Mutating a minibinder against a fibronectin type III domain-containing protein

The target was a fibronectin type III domain-containing protein from Flavobacteriaceae.

Target sequence: MRKLFYFMLVGLMLNCSSSNDDDNNSDNNTPIDEETCQTPQALSASVSSNLVTISWYDGNGSDLFNIEYGPLGFTLGNGTTINSSETYKDLIGLPSETTYDFYVRANCGGTETSEWAGPHSFVTD

Starting binder sequence: DGFIREILSRAKSPEERRRLKREILRELREMALGLWPEIVSLKAEAHALEREGDEEGRERVEERLRGLQEEHRYIQRLVKEARQA

Here is the predicted structure of the unmutated complex.
């Protein structure tokens, strides 16, 4: 199984990296980016007829995303808000030949959320 | 699953545990991100084959895509486990 192979690779890499002295190990005043809720990346949209599928890359393993979309140039906070449990969302019934922006952020548990990614623009058919 | 927790249990101090956790997250995210370009490419190829009416080609590409998505999903579950550990 390739999953078991990934387990073994992670273990081997961790053993190798433990040979580095943690000379950057001082106070924990500056949190390491790896532990923070990561902002979605690679926002995109696929348009086919009256169906738009927006999508993004998530580096957190999140199962909840907040989405806000609206006409080109709308101000975050003033658009239509929706959620997704996947790294994509279908938008149906948008006016044709119209330019939209969307933003997305990840939810990482409790009240912890990432920064908003966006805007990403798309044009409806 | 407790694979990430087992690795972290080997740490001899809270500081070493935090360091290992950061390293695990970095490596897992690099692995998952490494799959992303092919996943995106296969999605585009499957869509093109659907438009062309090539059902056999589309099914073959989608089978490969599902395999990569399963691997990616598994790595992302490990990321979530590591964040919560």
């Amino acid at each position: 199984m390739r999953k078991l192979f990934y387990f073994m690779l992670v273990g081997l890499m961790l053993n190798c990296s433990s040979s580095n002295d943690d000379d950057n190990n001082s106070d924990n005043n500056t949190p390491i980016d790896e532990e923070t809720c990561q902002t979605p990346q690679a926002l995109s949209a696929s348009v086919s007829s009256n169906l738009v599928t927006i999508s993004w890359y998530d580096g957190n393993g999140s199962d909840l995303f907040n989405i806000e979309y609206g006409p080109l140039g709308f101000t975050l906070g003033n658009g239509t808000t929706i959620n997704s449990s996947e790294t994509y969302k279908d938008l149906i019934g948008l006016p044709s030949e119209t330019t939209y922006d969307f933003y997305v952020r990840a939810n990482c548990g409790g009240t912890e959320t990432s920064e908003w990614a966006g805007p990403h623009s798309f044009v409806t058919d | 699953d407790g694979f990430i927790r087992e690795i972290l249990s080997r740490a001899k101090s809270p500081e070493e545990r935090r360091r290992l956790k950061r390293e695990i997250l970095r490596e897992l995210r690099e692995m998952a991100l490494g799959l992303w370009p092919e996943i995106v490419s296969l999605k585009a190829e499957a869509h093109a084959l659907e438009r062309e009416g090539d059902e056999e080609g589309r099914e073959r590409v989608e089978e490969r895509l599902r395999g990569l998505q399963e691997e990616h999903r598994y790595i992302q579950r490990l990321v979530k486990e590591a964040r919560q550990a």

Every structure here was computed, and every binding outcome was inferred from those models rather than measured.

Round 1 tried Y74F, which was predicted to leave binding essentially unchanged. The mutation removed a hydroxyl from the binder's third helix, where neither ring made lasting contact with the target. The starting design remained the incumbent.

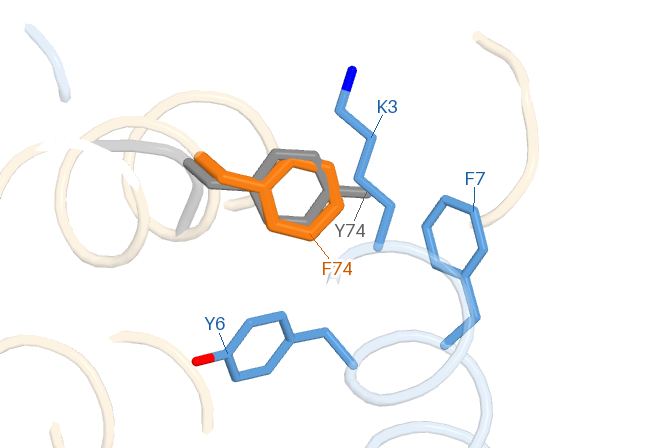
Y74F near the target's Lys3, Tyr6 and Phe7, with the old side chain gray, the new one orange and target residues blue. Here and below, any dashes link polar atoms that lie close in one sampled model; the text counts only contacts that most of the models share.

Round 2 paired L35M with R83N and was predicted to diminish binding sharply. No reliable complex emerged. The binder's Leu35 had no regular partner, but its Arg83, in the third helix, had hydrogen-bonded to the target's Glu35 backbone, rested against Cys108 and formed a salt bridge with Glu112. Asparagine is shorter and uncharged, a plausible cause, though the two mutations could not be separated.

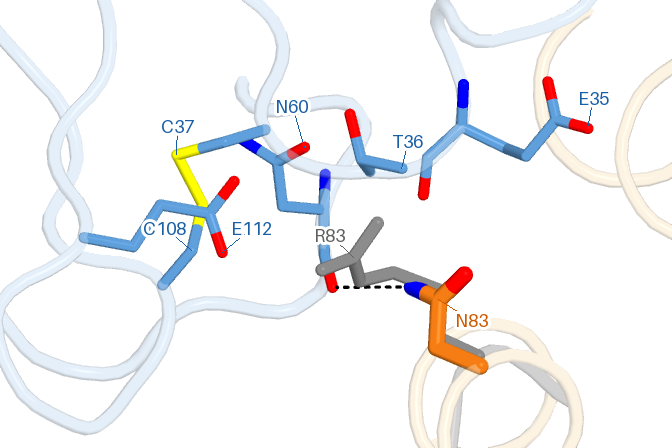
R83N beside the target's Glu35, Cys108 and Glu112.

F3L, in round 3, made no appreciable difference to predicted binding. In the first helix, leucine met the target's Leu9 where phenylalanine had lacked a consistent partner, and the binder moved slightly or more on the target. The added hydrophobic contact brought no evident advantage, and the incumbent stayed.

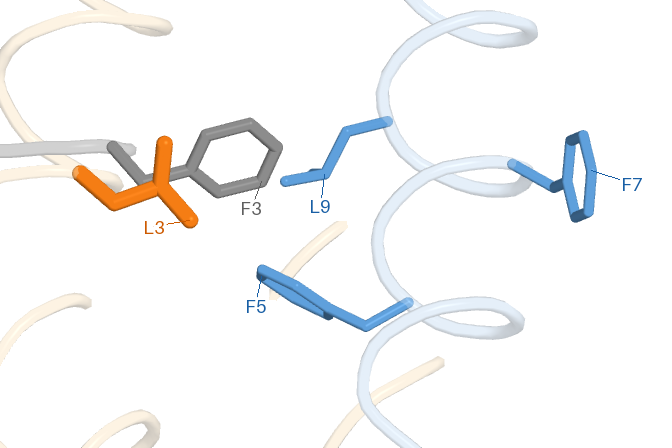
F3L with the target's Phe5, Phe7 and Leu9.

In round 4, I75A was predicted to diminish binding, and the binder's placement became uncertain. Ile75, in the third helix, had made no persistent target contact, so the contacts did not explain the loss. Its bulk may have helped support the binder's fold.

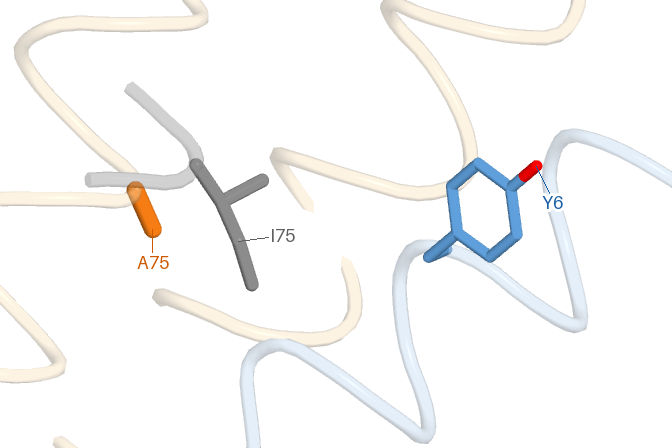
I75A near the target's Tyr6.

Round 5 introduced V79I, predicted to boost binding greatly. Both side chains lay against the target's Asn60 from the third helix, but isoleucine's extra carbon may have fitted that loop better. The binder repositioned, and its Arg83 gained hydrogen bonds to the backbone of the target's Asn60 and Cys108 while giving up the Glu112 salt bridge. This design became the incumbent, and V79I was carried forward.

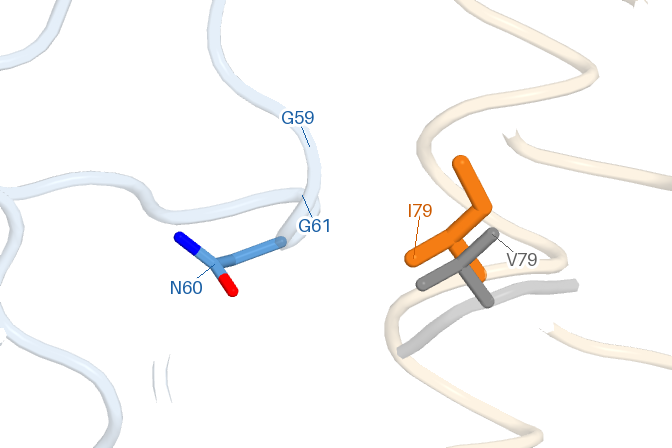
V79I against the target's Gly59, Asn60 and Gly61.

Round 6 combined I24L and R29E, both in the second helix, for a large predicted drop in binding. The complex could no longer be modelled with confidence. The binder's Ile24 had only grazed the target's Leu14, whereas its Arg29 had hydrogen-bonded to the backbone of the target's Glu34 and Gly59. Glutamate cannot donate those bonds and brings negative charge to an acidic region, making R29E the likelier, though unproven, cause.

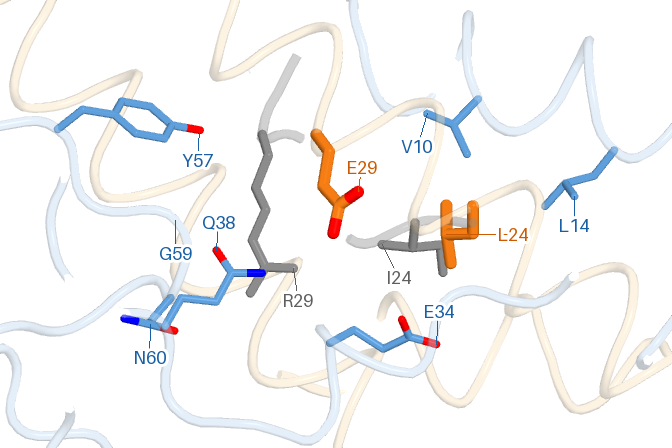
R29E and I24L with the target's Leu14, Glu34, Tyr57 and Gly59.

K21A was predicted to diminish binding in round 7. Lys21, in the second helix, had brushed the target's Glu35, and alanine lost that touch. The binder settled differently, gaining contacts with the target's Ser46 and Thr53 but losing hydrogen bonds to its Glu34 and Gly61. Even a peripheral positive charge may have helped near these acidic residues.

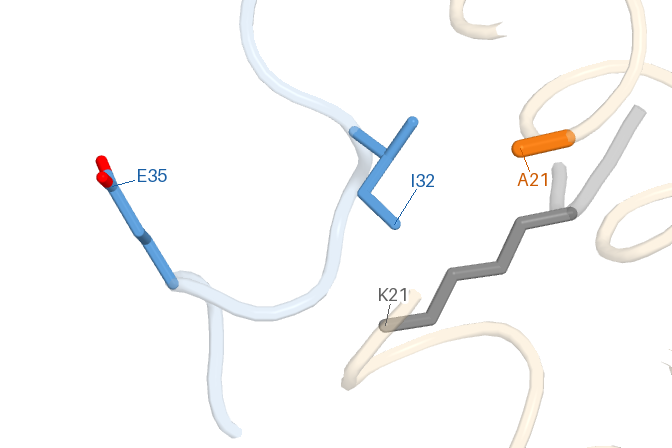
K21A near the target's Ile32 and Glu35.

Round 8 brought E23L and L25Q, which together were predicted to diminish binding severely. In the second helix, Glu23 had just reached the target's Leu14, and Leu25 had leaned on its Glu34. A polar glutamine may have suited that contact poorly, but with no dependable model of the complex, neither mutation could be singled out.

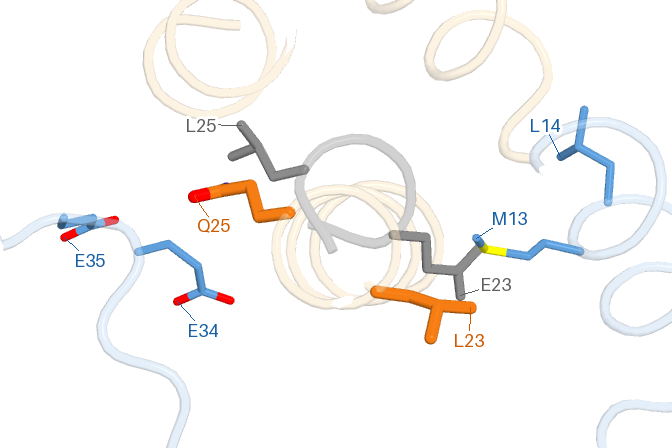
L25Q and E23L with the target's Met13, Leu14, Glu34 and Glu35.

With E23Y and R83K in round 9, predicted binding fell steeply, and no trustworthy arrangement was found. Lysine kept the charge of the binder's Arg83 but lacked the broad guanidinium group that can bridge backbone oxygens, such as those of the target's Asn60 and Cys108. The bulky tyrosine, replacing a marginal contact with the target's Leu14, could also have contributed.

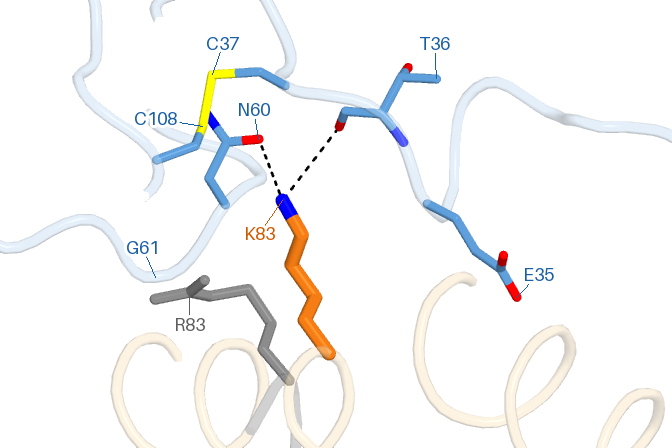
R83K among the target's Glu35, Asn60 and Cys108.

Round 10 tested L33Y alone, and it was predicted to diminish binding greatly. Like leucine, the new tyrosine in the second helix sat against the target's Tyr57. The contacts therefore offered no clear explanation, although the larger, more polar ring may have fitted less well.

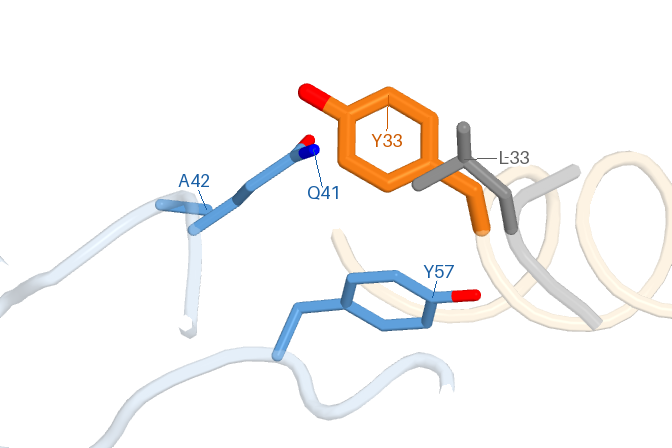
L33Y beside the target's Gln41, Ala42 and Tyr57.

L25Y and Q76E, in round 11, were predicted to diminish binding heavily, leaving the docking unresolved. Gln76, in the third helix, had hydrogen-bonded to the backbone of the target's Asp58 and Gly61, and glutamate may have been repelled by that acidic loop. Tyrosine might equally have crowded the binder's Leu25 site against the target's Glu34.

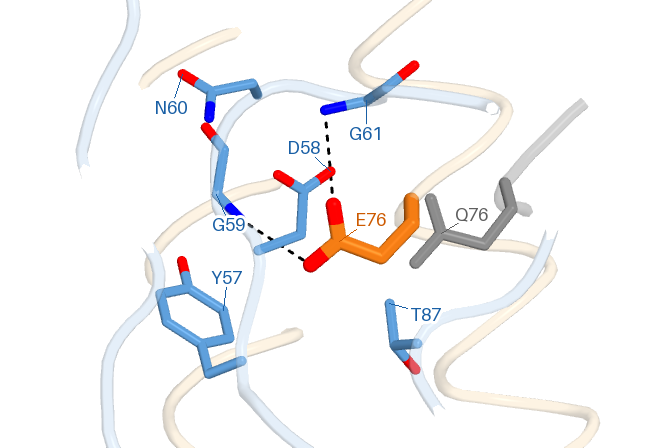
Q76E at the target's loop from Tyr57 to Gly61.

Round 12 joined L33I to R83W, and the predicted loss of binding was large. No credible complex formed. Isoleucine changed the shape of the side chain facing the target's Tyr57, while tryptophan removed the charge and most of the hydrogen-bonding capacity facing its Asn60 and Cys108. Either could have been responsible.

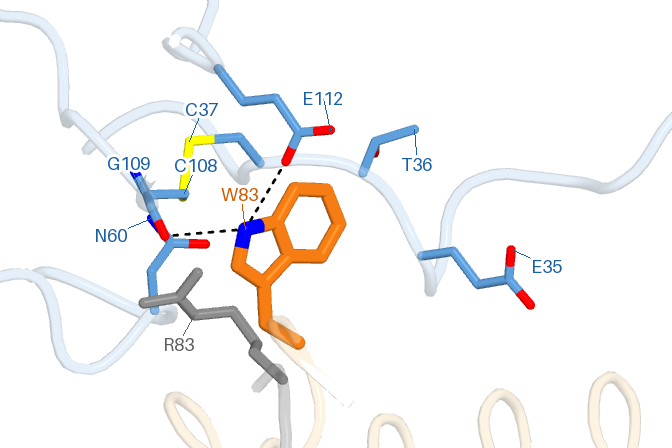
R83W with the target's Glu35, Asn60, Cys108 and Glu112.

In round 13, R19K and L35F were predicted to diminish binding substantially. Both lay in the second helix. Position 19 traded a faint contact with the target's Ser17 for one with its Asp21, and position 35 remained without a regular partner. The binder moved, however, and its Arg83 lost the hydrogen bonds to the target's Asn60 and Cys108, which a new salt bridge to the target's Glu35 apparently did not offset.

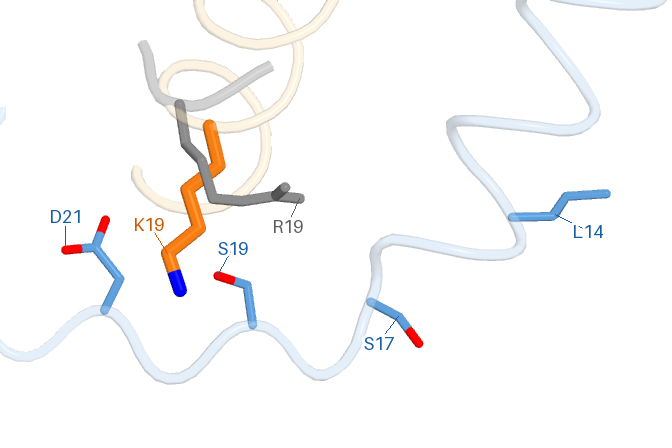
R19K near the target's Ser17 and Asp21.

Round 14 made W36H and R51K, together predicted to boost binding strongly. In the second helix, the smaller histidine kept tryptophan's contacts with the target's Trp56 and Tyr57. Lysine, where arginine had only skimmed the target's Ser48, lay against it and formed a salt bridge with the target's Asp125. As the binder reseated, its Lys43 and His47 engaged the target's Thr53 and Ser46, and its Arg29 swapped a hydrogen bond to the target's Glu34 for a salt bridge with Glu35. Neither mutation could be credited alone, and both joined V79I in the new incumbent.

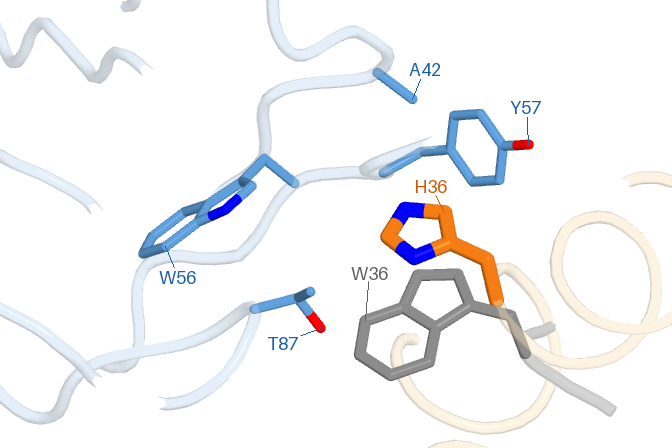
W36H beside the target's Trp56 and Tyr57.

E62S with Q76S was predicted to diminish binding in round 15. Both sat in the third helix, and position 62 had no sustained target contact before or after. The short Ser76 lost glutamine's hydrogen bond to the target's Asp58 and scarcely reached its Gly61. The binder also shifted, losing contacts with the target's Glu35, including the salt bridge from its own Arg29.

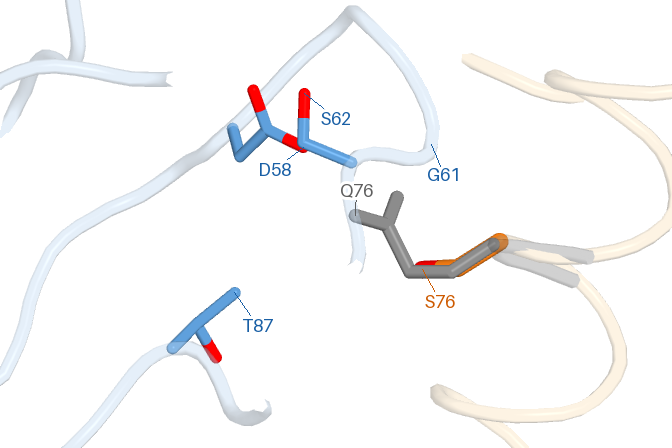
Q76S near the target's Asp58, Gly61 and Ser62.

Round 16 applied Q76S alone to the incumbent, and predicted binding held about level. The hydrogen bond to the target's Asp58 vanished again, so it appeared dispensable. The previous loss thus pointed to E62S or the combination, perhaps through an effect on the binder's helix. The incumbent was retained.

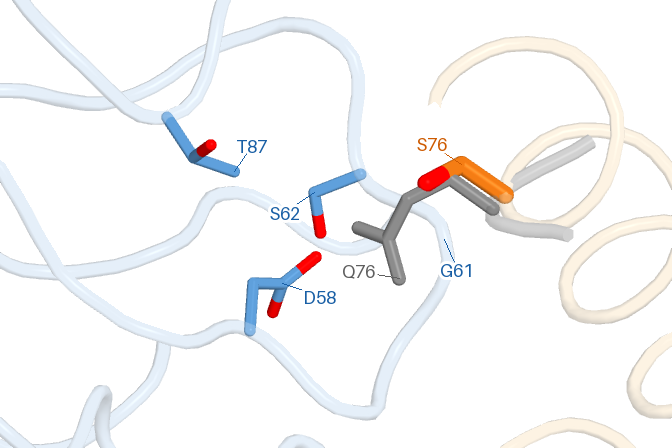
Q76S with the target's Asp58, Gly61 and Thr87.

The best design carried W36H, R51K and V79I. It had a confidently modelled interface and was predicted to bind far better than the start.

Final binder sequence: DGFIREILSRAKSPEERRRLKREILRELREMALGLHPEIVSLKAEAHALEKEGDEEGRERVEERLRGLQEEHRYIQRLIKEARQA

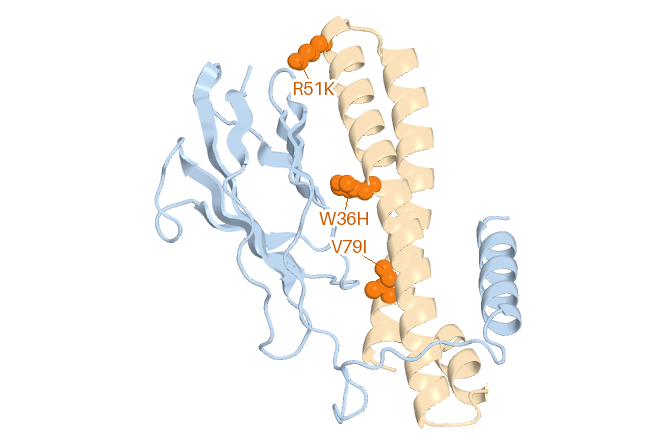
The whole final complex, with the target pale blue, the binder pale orange and side chains that differ from the start as orange spheres.

The predictions favored a binder that covered the target's loop from Trp56 to Gly61 with well-sized side chains: isoleucine at 79 against Asn60 and Gly61, and leucine at 33 against Tyr57. Histidine at 36, beside the target's aromatic pair, was favored together with lysine at 51. Positive residues met the target's acids, with binder Arg29 at Glu35, Lys51 at Asp125, Arg73 at Glu86 and Lys80 at Asp63. The binder's Arg83 hydrogen-bonded to the target's Asn60 backbone, and its His47 to Ser46 and Thr53. Hydrophobic binder residues, including Phe3, Ile7 and Leu78, covered the target's N-terminal helix, although most of those contacts went untested.

The predictions argued against tyrosine at binder position 33 and against trimming Lys21 or Ile75 to alanine, whereas Y74F, F3L and Q76S were tolerated. Replacing Arg83 or Leu25, or placing glutamate at 29 or 76, also looked unfavorable, but that evidence came only from paired mutations.